Side-chain edits in a minibinder against a bacterial transposase

The starting design was an 89-residue minibinder that lay with its second strand paired against a strand of the target, a bacterial transposase or possibly one domain of it. All structures and binding outcomes described here were computed, not measured.

Target sequence: MWRSAFQLILMLLSLQSSSERWERRSVMWGLEQGLRLWVCQQPVSMRYGIRGLTQMVWSWKGHSPASGDVYVFFSKDRKSMKALKWDGDGFLMYTKRLSQGRFREVLKKGDDGVRRLQWDDFYMLMRGLTPVKVTVENRFRMAVK

Starting binder sequence: EKFFIEIEFYKKDGITLSMEQDVPKDATLEEIADLHLSRSGKHFDFSDLIDLDVSMYDADDDEPLGSVKSAGGFTKEDLKEKLLEVLSQ

The two are predicted to dock like this:
Amino acid sequence: MWRSAFQLILMLLSLQSSSERWERRSVMWGLEQGLRLWVCQQPVSMRYGIRGLTQMVWSWKGHSPASGDVYVFFSKDRKSMKALKWDGDGFLMYTKRLSQGRFREVLKKGDDGVRRLQWDDFYMLMRGLTPVKVTVENRFRMAVK
Amino acid sequence: EKFFIEIEFYKKDGITLSMEQDVPKDATLEEIADLHLSRSGKHFDFSDLIDLDVSMYDADDDEPLGSVKSAGGFTKEDLKEKLLEVLSQ
Repeated sequence: MWRSAFQLILMLLSLQSSSERWERRSVMWGLEQGLRLWVCQQPVSMRYGIRGLTQMVWSWKGHSPASGDVYVFFSKDRKSMKALKWDGDGFLMYTKRLSQGRFREVLKKGDDGVRRLQWDDFYMLMRGLTPVKVTVENRFRMAVK
Repeated sequence: EKFFIEIEFYKKDGITLSMEQDVPKDATLEEIADLHLSRSGKHFDFSDLIDLDVSMYDADDDEPLGSVKSAGGFTKEDLKEKLLEVLSQ
């Protein structure tokens, strides 16, 4: 019995390691789920580096590139993405370029500002995932029909 | 004499992290490397790192002053030594 309880504790610690894998879904490249993300509503040239993108963020009322928020930019062909963040000492820029395919369309035409982007949407967009409805057990049914 | 550096870390999954750092005139190369690795380590997982690029710019006009690329095949433990090697050029 004591050894069986010990084995159960080790198994629970192993499940905590699987829970750590779930927490890795809350972190991507060093960006964490708790950050506010904003997407630029206009495509940008990927020739813009950190300085060009920070100037663009400065142009938006109520926004500062030094806020610690994440600012996301897409190329016109939707093959490239840049994400800009102030880390307290300087700017970070994450760049991703797809070798095949394009990022799913998320920009709304006719808006030339910046729009809030939820972490789960950003994560799925970067991972090529599409949202699906969650089906639960019958006693907690939330499924469509 | 003012300049800044941009360090680009390339990973196998096609993601790149770029960082800018103003270089204080009295900082040693080791202090600069330690600062960059500490900052990037907070925001970037170095697993599967394949390439490292360092570019140097004149801080007044952003004129490129040179760049050095470190290709392939180093571990996380080697990053500081490799960064110091690149920065010393």

Binder Thr16 and Ser18 formed backbone hydrogen bonds with target Thr95 and Met93. Around this pairing, binder Ile15, Leu17 and Met19 covered target Trp29, Leu92, Tyr94 and Lys96. Binder Glu20 rested on target Ile50 and, like binder Asp62, formed a salt bridge with target Arg51. From the binder's first helix, Arg39 and His43 reached target Asp87.

1. The first edit evaluated was E20L, in the binder's second strand, and it gave a tighter predicted binder than the starting design. Leu20 gave up the salt bridge to target Arg51, stayed against Ile50 and gained a backbone hydrogen bond with Phe91. Binder Gly14 also paired with the backbone of target Arg97. A nonpolar side chain probably suited Ile50 better and let the strand pairing extend. This variant became the running best.

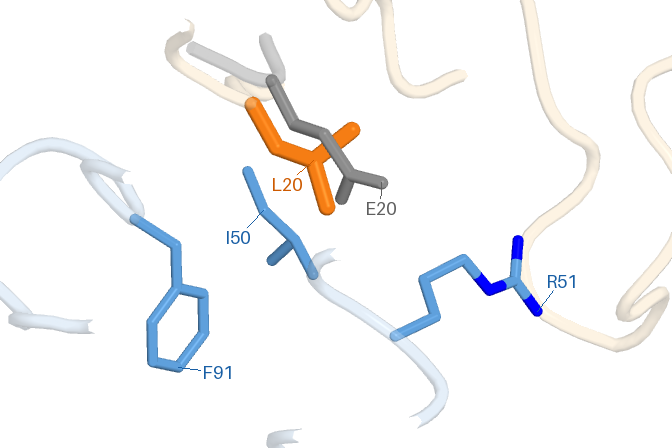
E20L near target Ile50, Arg51 and Phe91, with the old side chain gray, the new one orange and target residues blue. Throughout, dashed lines are the polar contacts of just the one model drawn; the text goes by what most predictions agree on, which may be fewer bonds.

2. E6R, in the binder's first strand, was predicted to strongly disfavor binding. Glu6 had only grazed target Ile50 and Met93, and the variant had no reliably modelled placement. A long cation may have fitted poorly beside these nonpolar residues and nearby Arg51. The edit was dropped.

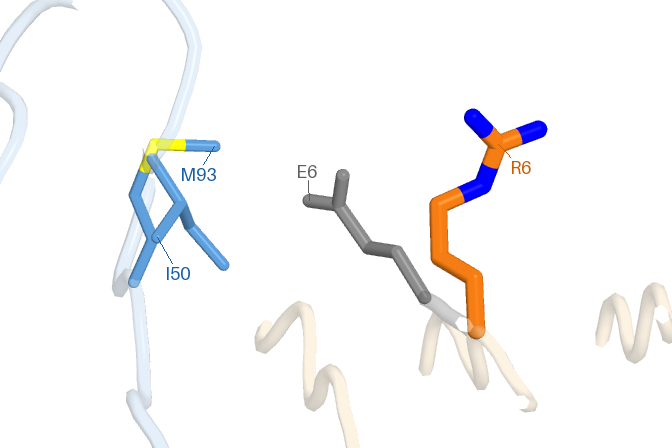
E6R with target Ile50 and Met93.

3. The F4W variant was expected to bind on par with the running best. Neither ring at this first-strand position held a lasting target contact, so the extra bulk apparently had little to act on, although binder Ile15 left target Trp29. Phe4 was retained.

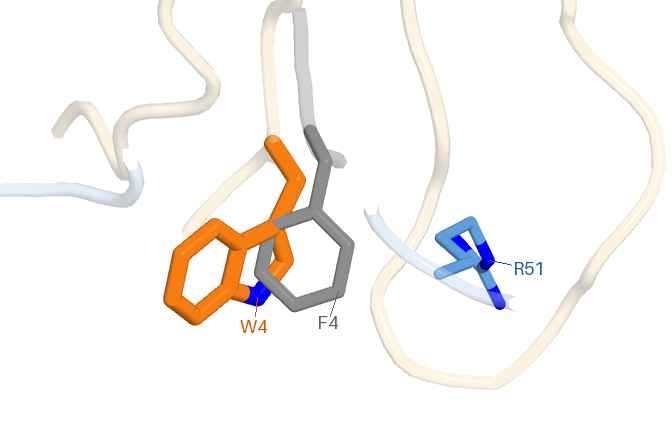
F4W with target Arg51.

4. All told, the Q21R variant was computed to bind about as well as the running best. Gln21, in the second strand, had brushed target Asp89 and Gly90, whereas Arg21 formed salt bridges with Asp87 and Asp89. Meanwhile, binder His43 lost its hydrogen bond to Asp87, and binder Met19 left Asp89 and Gly90. The gains and losses may have cancelled, and the edit was not kept.

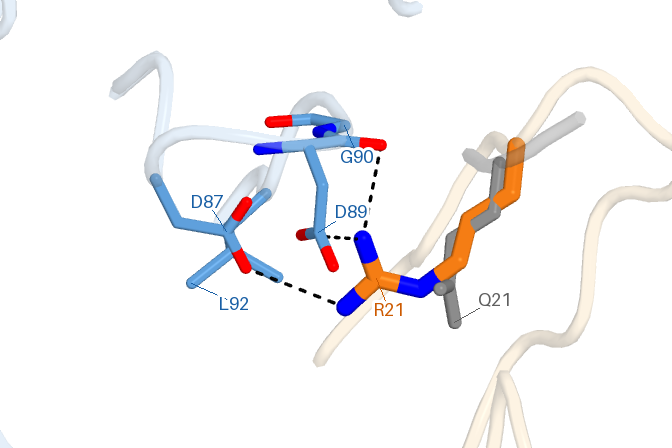
Q21R with target Asp87, Asp89, Gly90 and Leu92.

5. With F4Q, S18I and Y57D together, the complex was predicted to form far less readily. Binder Phe4 had lacked a stable contact, Ser18 had paired with the backbone of target Met93, and Tyr57, in the third strand, had skimmed target Arg51. No dependable pose emerged. Losing aromatic residues could have unsettled the binder's sheet, but no edit was singled out, and all were discarded.

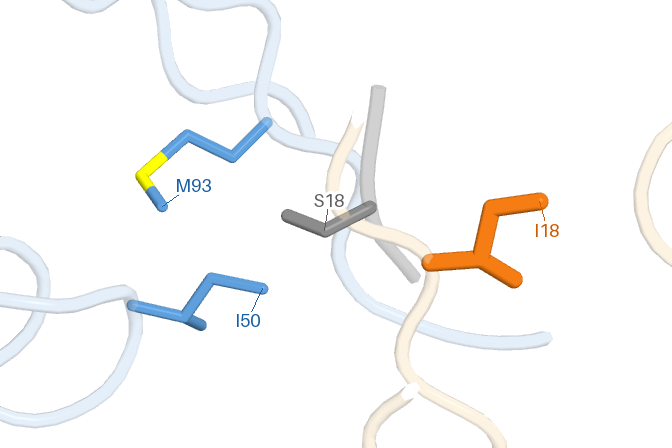
S18I, laid onto the earlier design's pose, with target Ile50 and Met93.

6. Evaluation of G14E, in the second strand, yielded a looser predicted binder than the running best. Glu14 formed a salt bridge with target Lys96, lay against Arg97 and Leu98, and hydrogen-bonded to Ser99. However, glycine's backbone pairing with Arg97 disappeared, as did the contact of binder Phe44 with target Leu92. The new, probably exposed polar contacts seemed not to repay these losses, and Gly14 stayed.

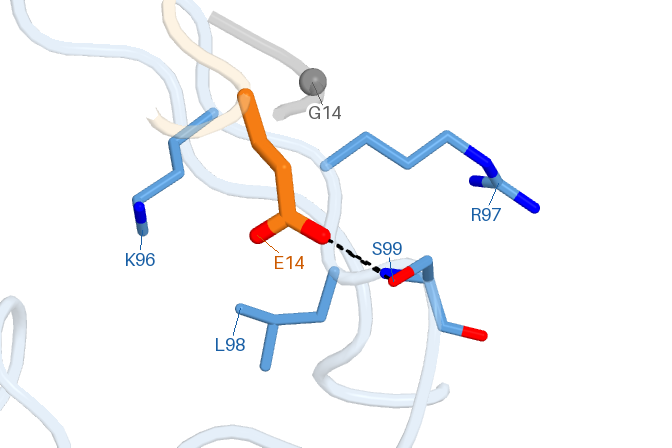
G14E with target Lys96, Arg97, Leu98 and Ser99.

7. H43M, within the binding face of the first helix, disfavored binding in the prediction. His43 had touched target Leu92 and Asp87 while hydrogen-bonding to the latter. Met43 kept only Leu92, and a new salt bridge from binder Arg39 to Asp87 evidently did not compensate. The site appeared to suit a side chain with both a flat surface and a polar group, and His43 was retained.

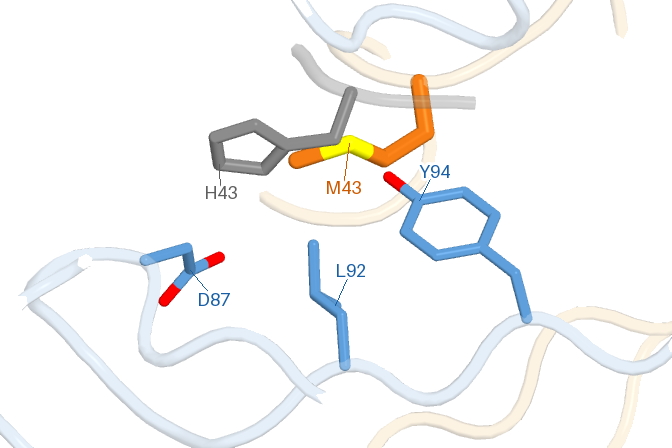
H43M with target Asp87, Leu92 and Tyr94.

8. The D60E variant was expected to match the running best in binding. This binder loop position made no persistent target contact with either acid, so a longer side chain of the same charge presumably mattered little. The edit was set aside.

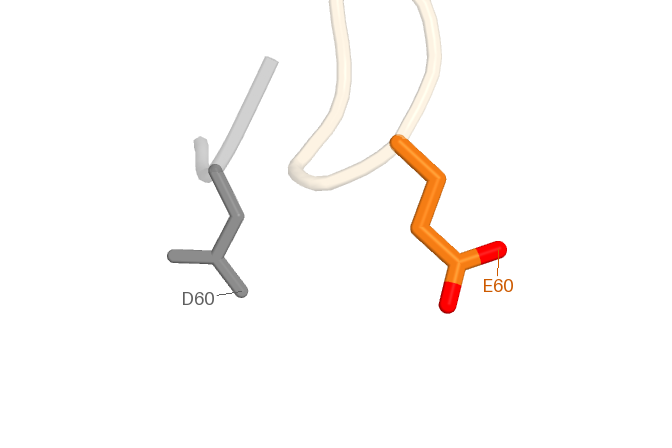
D60E, with the old binder laid onto the new pose and no target residue close enough to draw.

9. Overall, the A59V variant, in the same loop, was modelled to bind much like the running best. Ala59 had been in marginal contact with target Arg51, and Val59 formed a hydrogen bond to it through the backbone. Such a bond does not require valine's side chain, which may explain the lack of benefit. Ala59 remained.

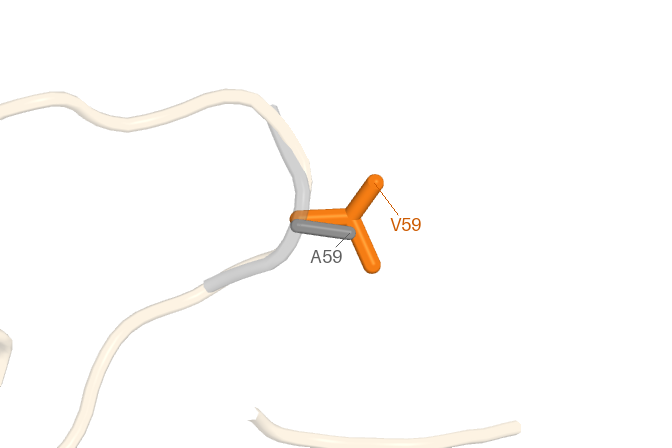
A59V, with no target residue close enough to draw.

10. When the binder carried L17T, R39Q and Y57F, its complex was computed to form much less readily. Binder Leu17 had rested on target Tyr94, Arg39 on Asp89, and Tyr57 only lightly on Arg51. The variant could not be placed with confidence. Less nonpolar cover for Tyr94 and loss of a cation beside Asp89 were both plausible causes, but they were not separated. None of the edits was kept.

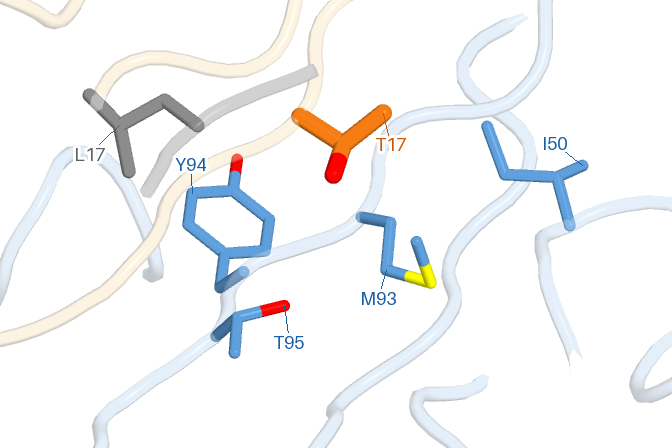
L17T, laid onto the earlier design's pose, with target Ile50, Met93, Tyr94 and Thr95.

11. The next edit evaluated, S18T in the second strand, produced a much tighter predicted binder than the running best. Thr18 preserved serine's backbone pairing with target Met93 and added side-chain packing against Met93 and Ile50. Binder Ile15, Leu17 and Gln21 gained contact with target Tyr94, Leu92 and Asp89, respectively, although Gly14 lost its pairing with Arg97. The added methyl group probably filled a nonpolar gap, and threonine's branching generally favors strands. The running best now carried E20L and S18T.

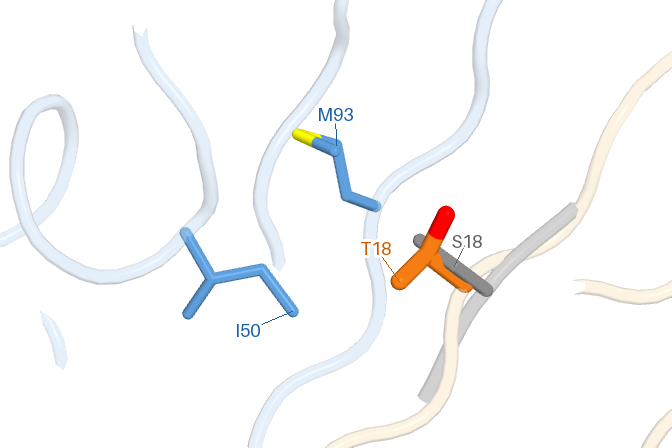
S18T with target Ile50 and Met93.

12. T18S, T28D and H43N together were predicted to disfavor binding heavily. Ser18 no longer reached target Ile50, and binder loop position 28 remained without a stable contact. Asn43 only skirted target Asp87 and Leu92, while binder Arg39 lost its hydrogen bonds to the backbone of target Gly90 and Phe91. Both strand and helix thus lost contacts, leaving the share of each edit unresolved. The set was dropped.

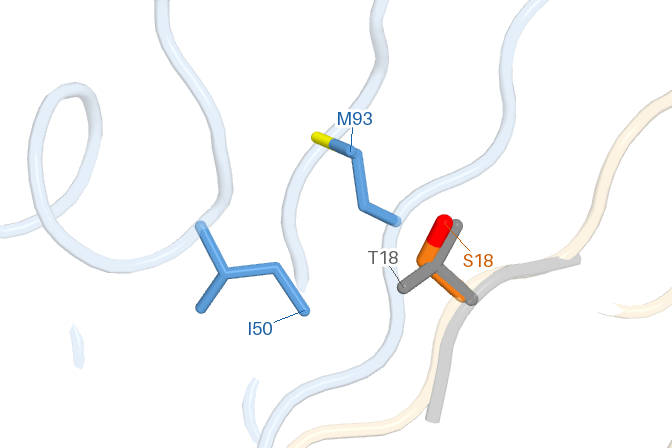
T18S with target Ile50 and Met93.

13. The variant with H43N alone was expected to show far weaker binding than the running best. Asn43 still touched target Leu92 but lost both the packing and the hydrogen bond with Asp87, and binder Arg39 released the backbone of target Gly90. The smaller amide apparently could not span the site as the histidine ring had. This edit sufficed for a large loss, and His43 stayed.

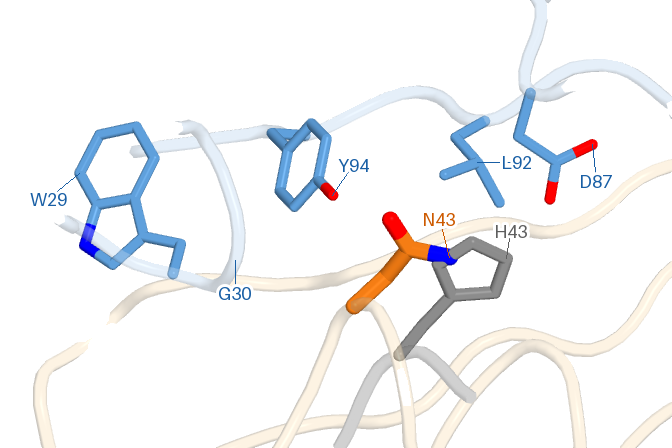
H43N with target Trp29, Gly30, Asp87, Leu92 and Tyr94.

14. On balance, the G41Y variant, in the first helix, was computed to bind more weakly. Neither residue consistently touched the target. Nearby, binder Ser40 met target Asp87, His43 lost its hold on that residue, and Arg39 lost its hydrogen bond to target Gly90. The bulky ring may have acted indirectly by shifting the helix. The edit was not adopted.

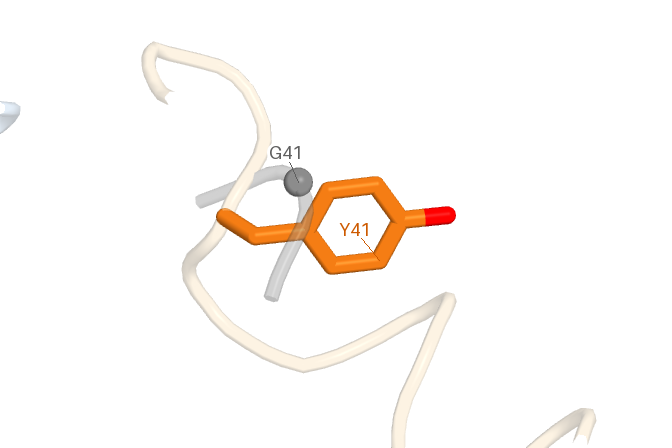
G41Y, with the old binder laid onto the new pose and no target residue close enough to draw.

15. With F4Y, T18S and H43N, the complex was expected to form far less readily. Tyr4 gained contact with target Arg51, while Ser18 again lost Ile50. Asn43 this time hydrogen-bonded to target Asp87 and Tyr94 and touched Leu92, but lacked histidine's packing on Asp87. Although the edits could not be weighed separately, a hydrogen bond to Asp87 did not rescue this combination. The running best was unchanged.

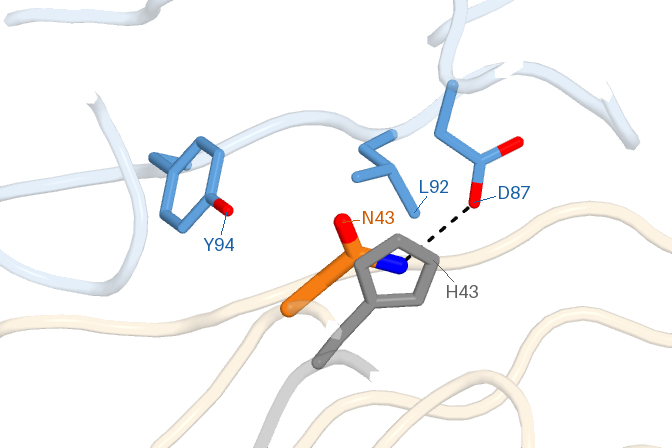
H43N with target Asp87, Leu92 and Tyr94.

16. When Q21K was evaluated, the result was a far looser predicted binder than the running best. Gln21 had lain against target Asp89, and the lysine variant yielded no trustworthy pose. Arginine had been tolerated here in an earlier background, so positive charge alone was an unlikely cause, and the contacts offered no explanation. Gln21 was retained.

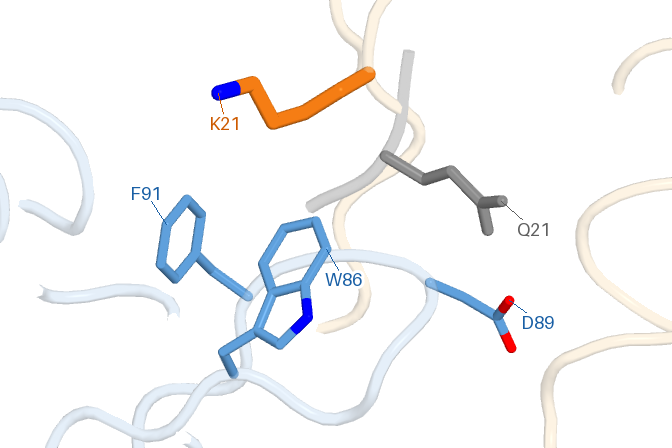
Q21K, laid onto the earlier design's pose, with target Trp86, Asp89 and Phe91.

17. E8D, S38R and V54I, in the binder's first strand, first helix and third strand, jointly favored binding in the prediction. None of these positions held a lasting target contact before or after, and binder Gln21 eased away from target Asp89. The contacts did not account for the gain, which may have arisen within the binder's fold and could not be credited to one edit. All three were carried into the running best.

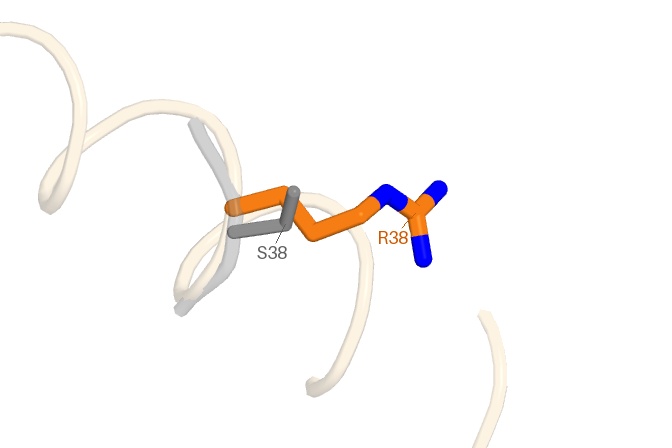
S38R, with no target residue close enough to draw.

18. The Q21K variant of this updated design was expected to bind much more weakly than the running best. Gln21 now only brushed target Asp89, yet lysine again left the complex without a reliable pose. The penalty therefore recurred in a different background, still unexplained, and the edit was discarded.

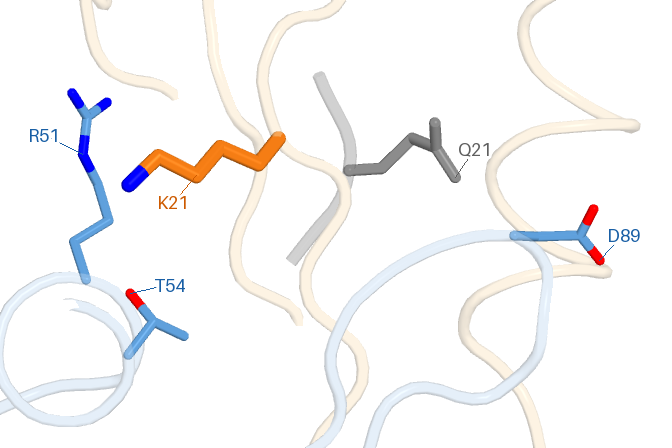
Q21K, laid onto the earlier design's pose, with target Arg51, Thr54 and Asp89.

The best design overall came from variant 17 and carried E8D, S18T, E20L, S38R and V54I. Its interface was modelled with confidence, and its predicted binding was far stronger than at the start.

Final binder sequence: EKFFIEIDFYKKDGITLTMLQDVPKDATLEEIADLHLRRSGKHFDFSDLIDLDISMYDADDDEPLGSVKSAGGFTKEDLKEKLLEVLSQ

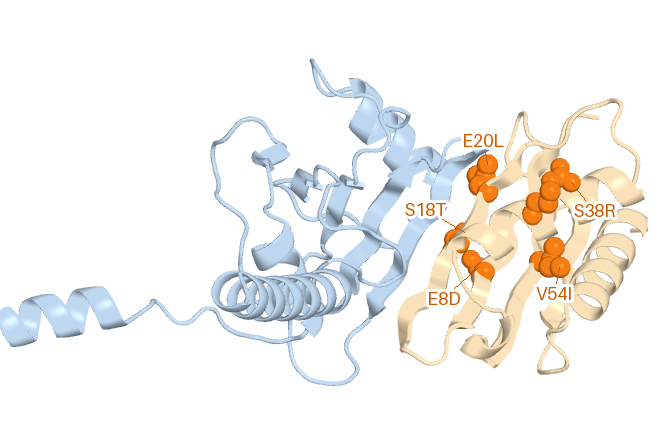
The final complex, with the target pale blue, the binder pale orange and side chains that differ from the start as orange spheres.

For this target, the predictions favored a binder strand paired through positions 16, 18 and 20 with the backbone of target Thr95, Met93 and Phe91. Threonine at 18 and leucine at 20 suited the nonpolar surface around target Ile50, while hydrophobic binder Ile15, Leu17 and Met19 covered target Trp29, Leu92 and Tyr94. On the helix, histidine was preferred at 43, where it both packed against and hydrogen-bonded to target Asp87 and also touched Leu92. Binder Arg39 and Lys42 met target Asp87 and Asp89 with positive charge, and binder Asp62 paired with target Arg51, although these residues were never tested singly.

The predictions argued against methionine or asparagine at binder position 43, arginine at 6, lysine at 21, glutamate at 14 and tyrosine at 41, and were indifferent to the conservative single edits at 4, 59 and 60. On the whole, they favored close nonpolar packing along the paired strand and an undisturbed His43 over additional salt bridges.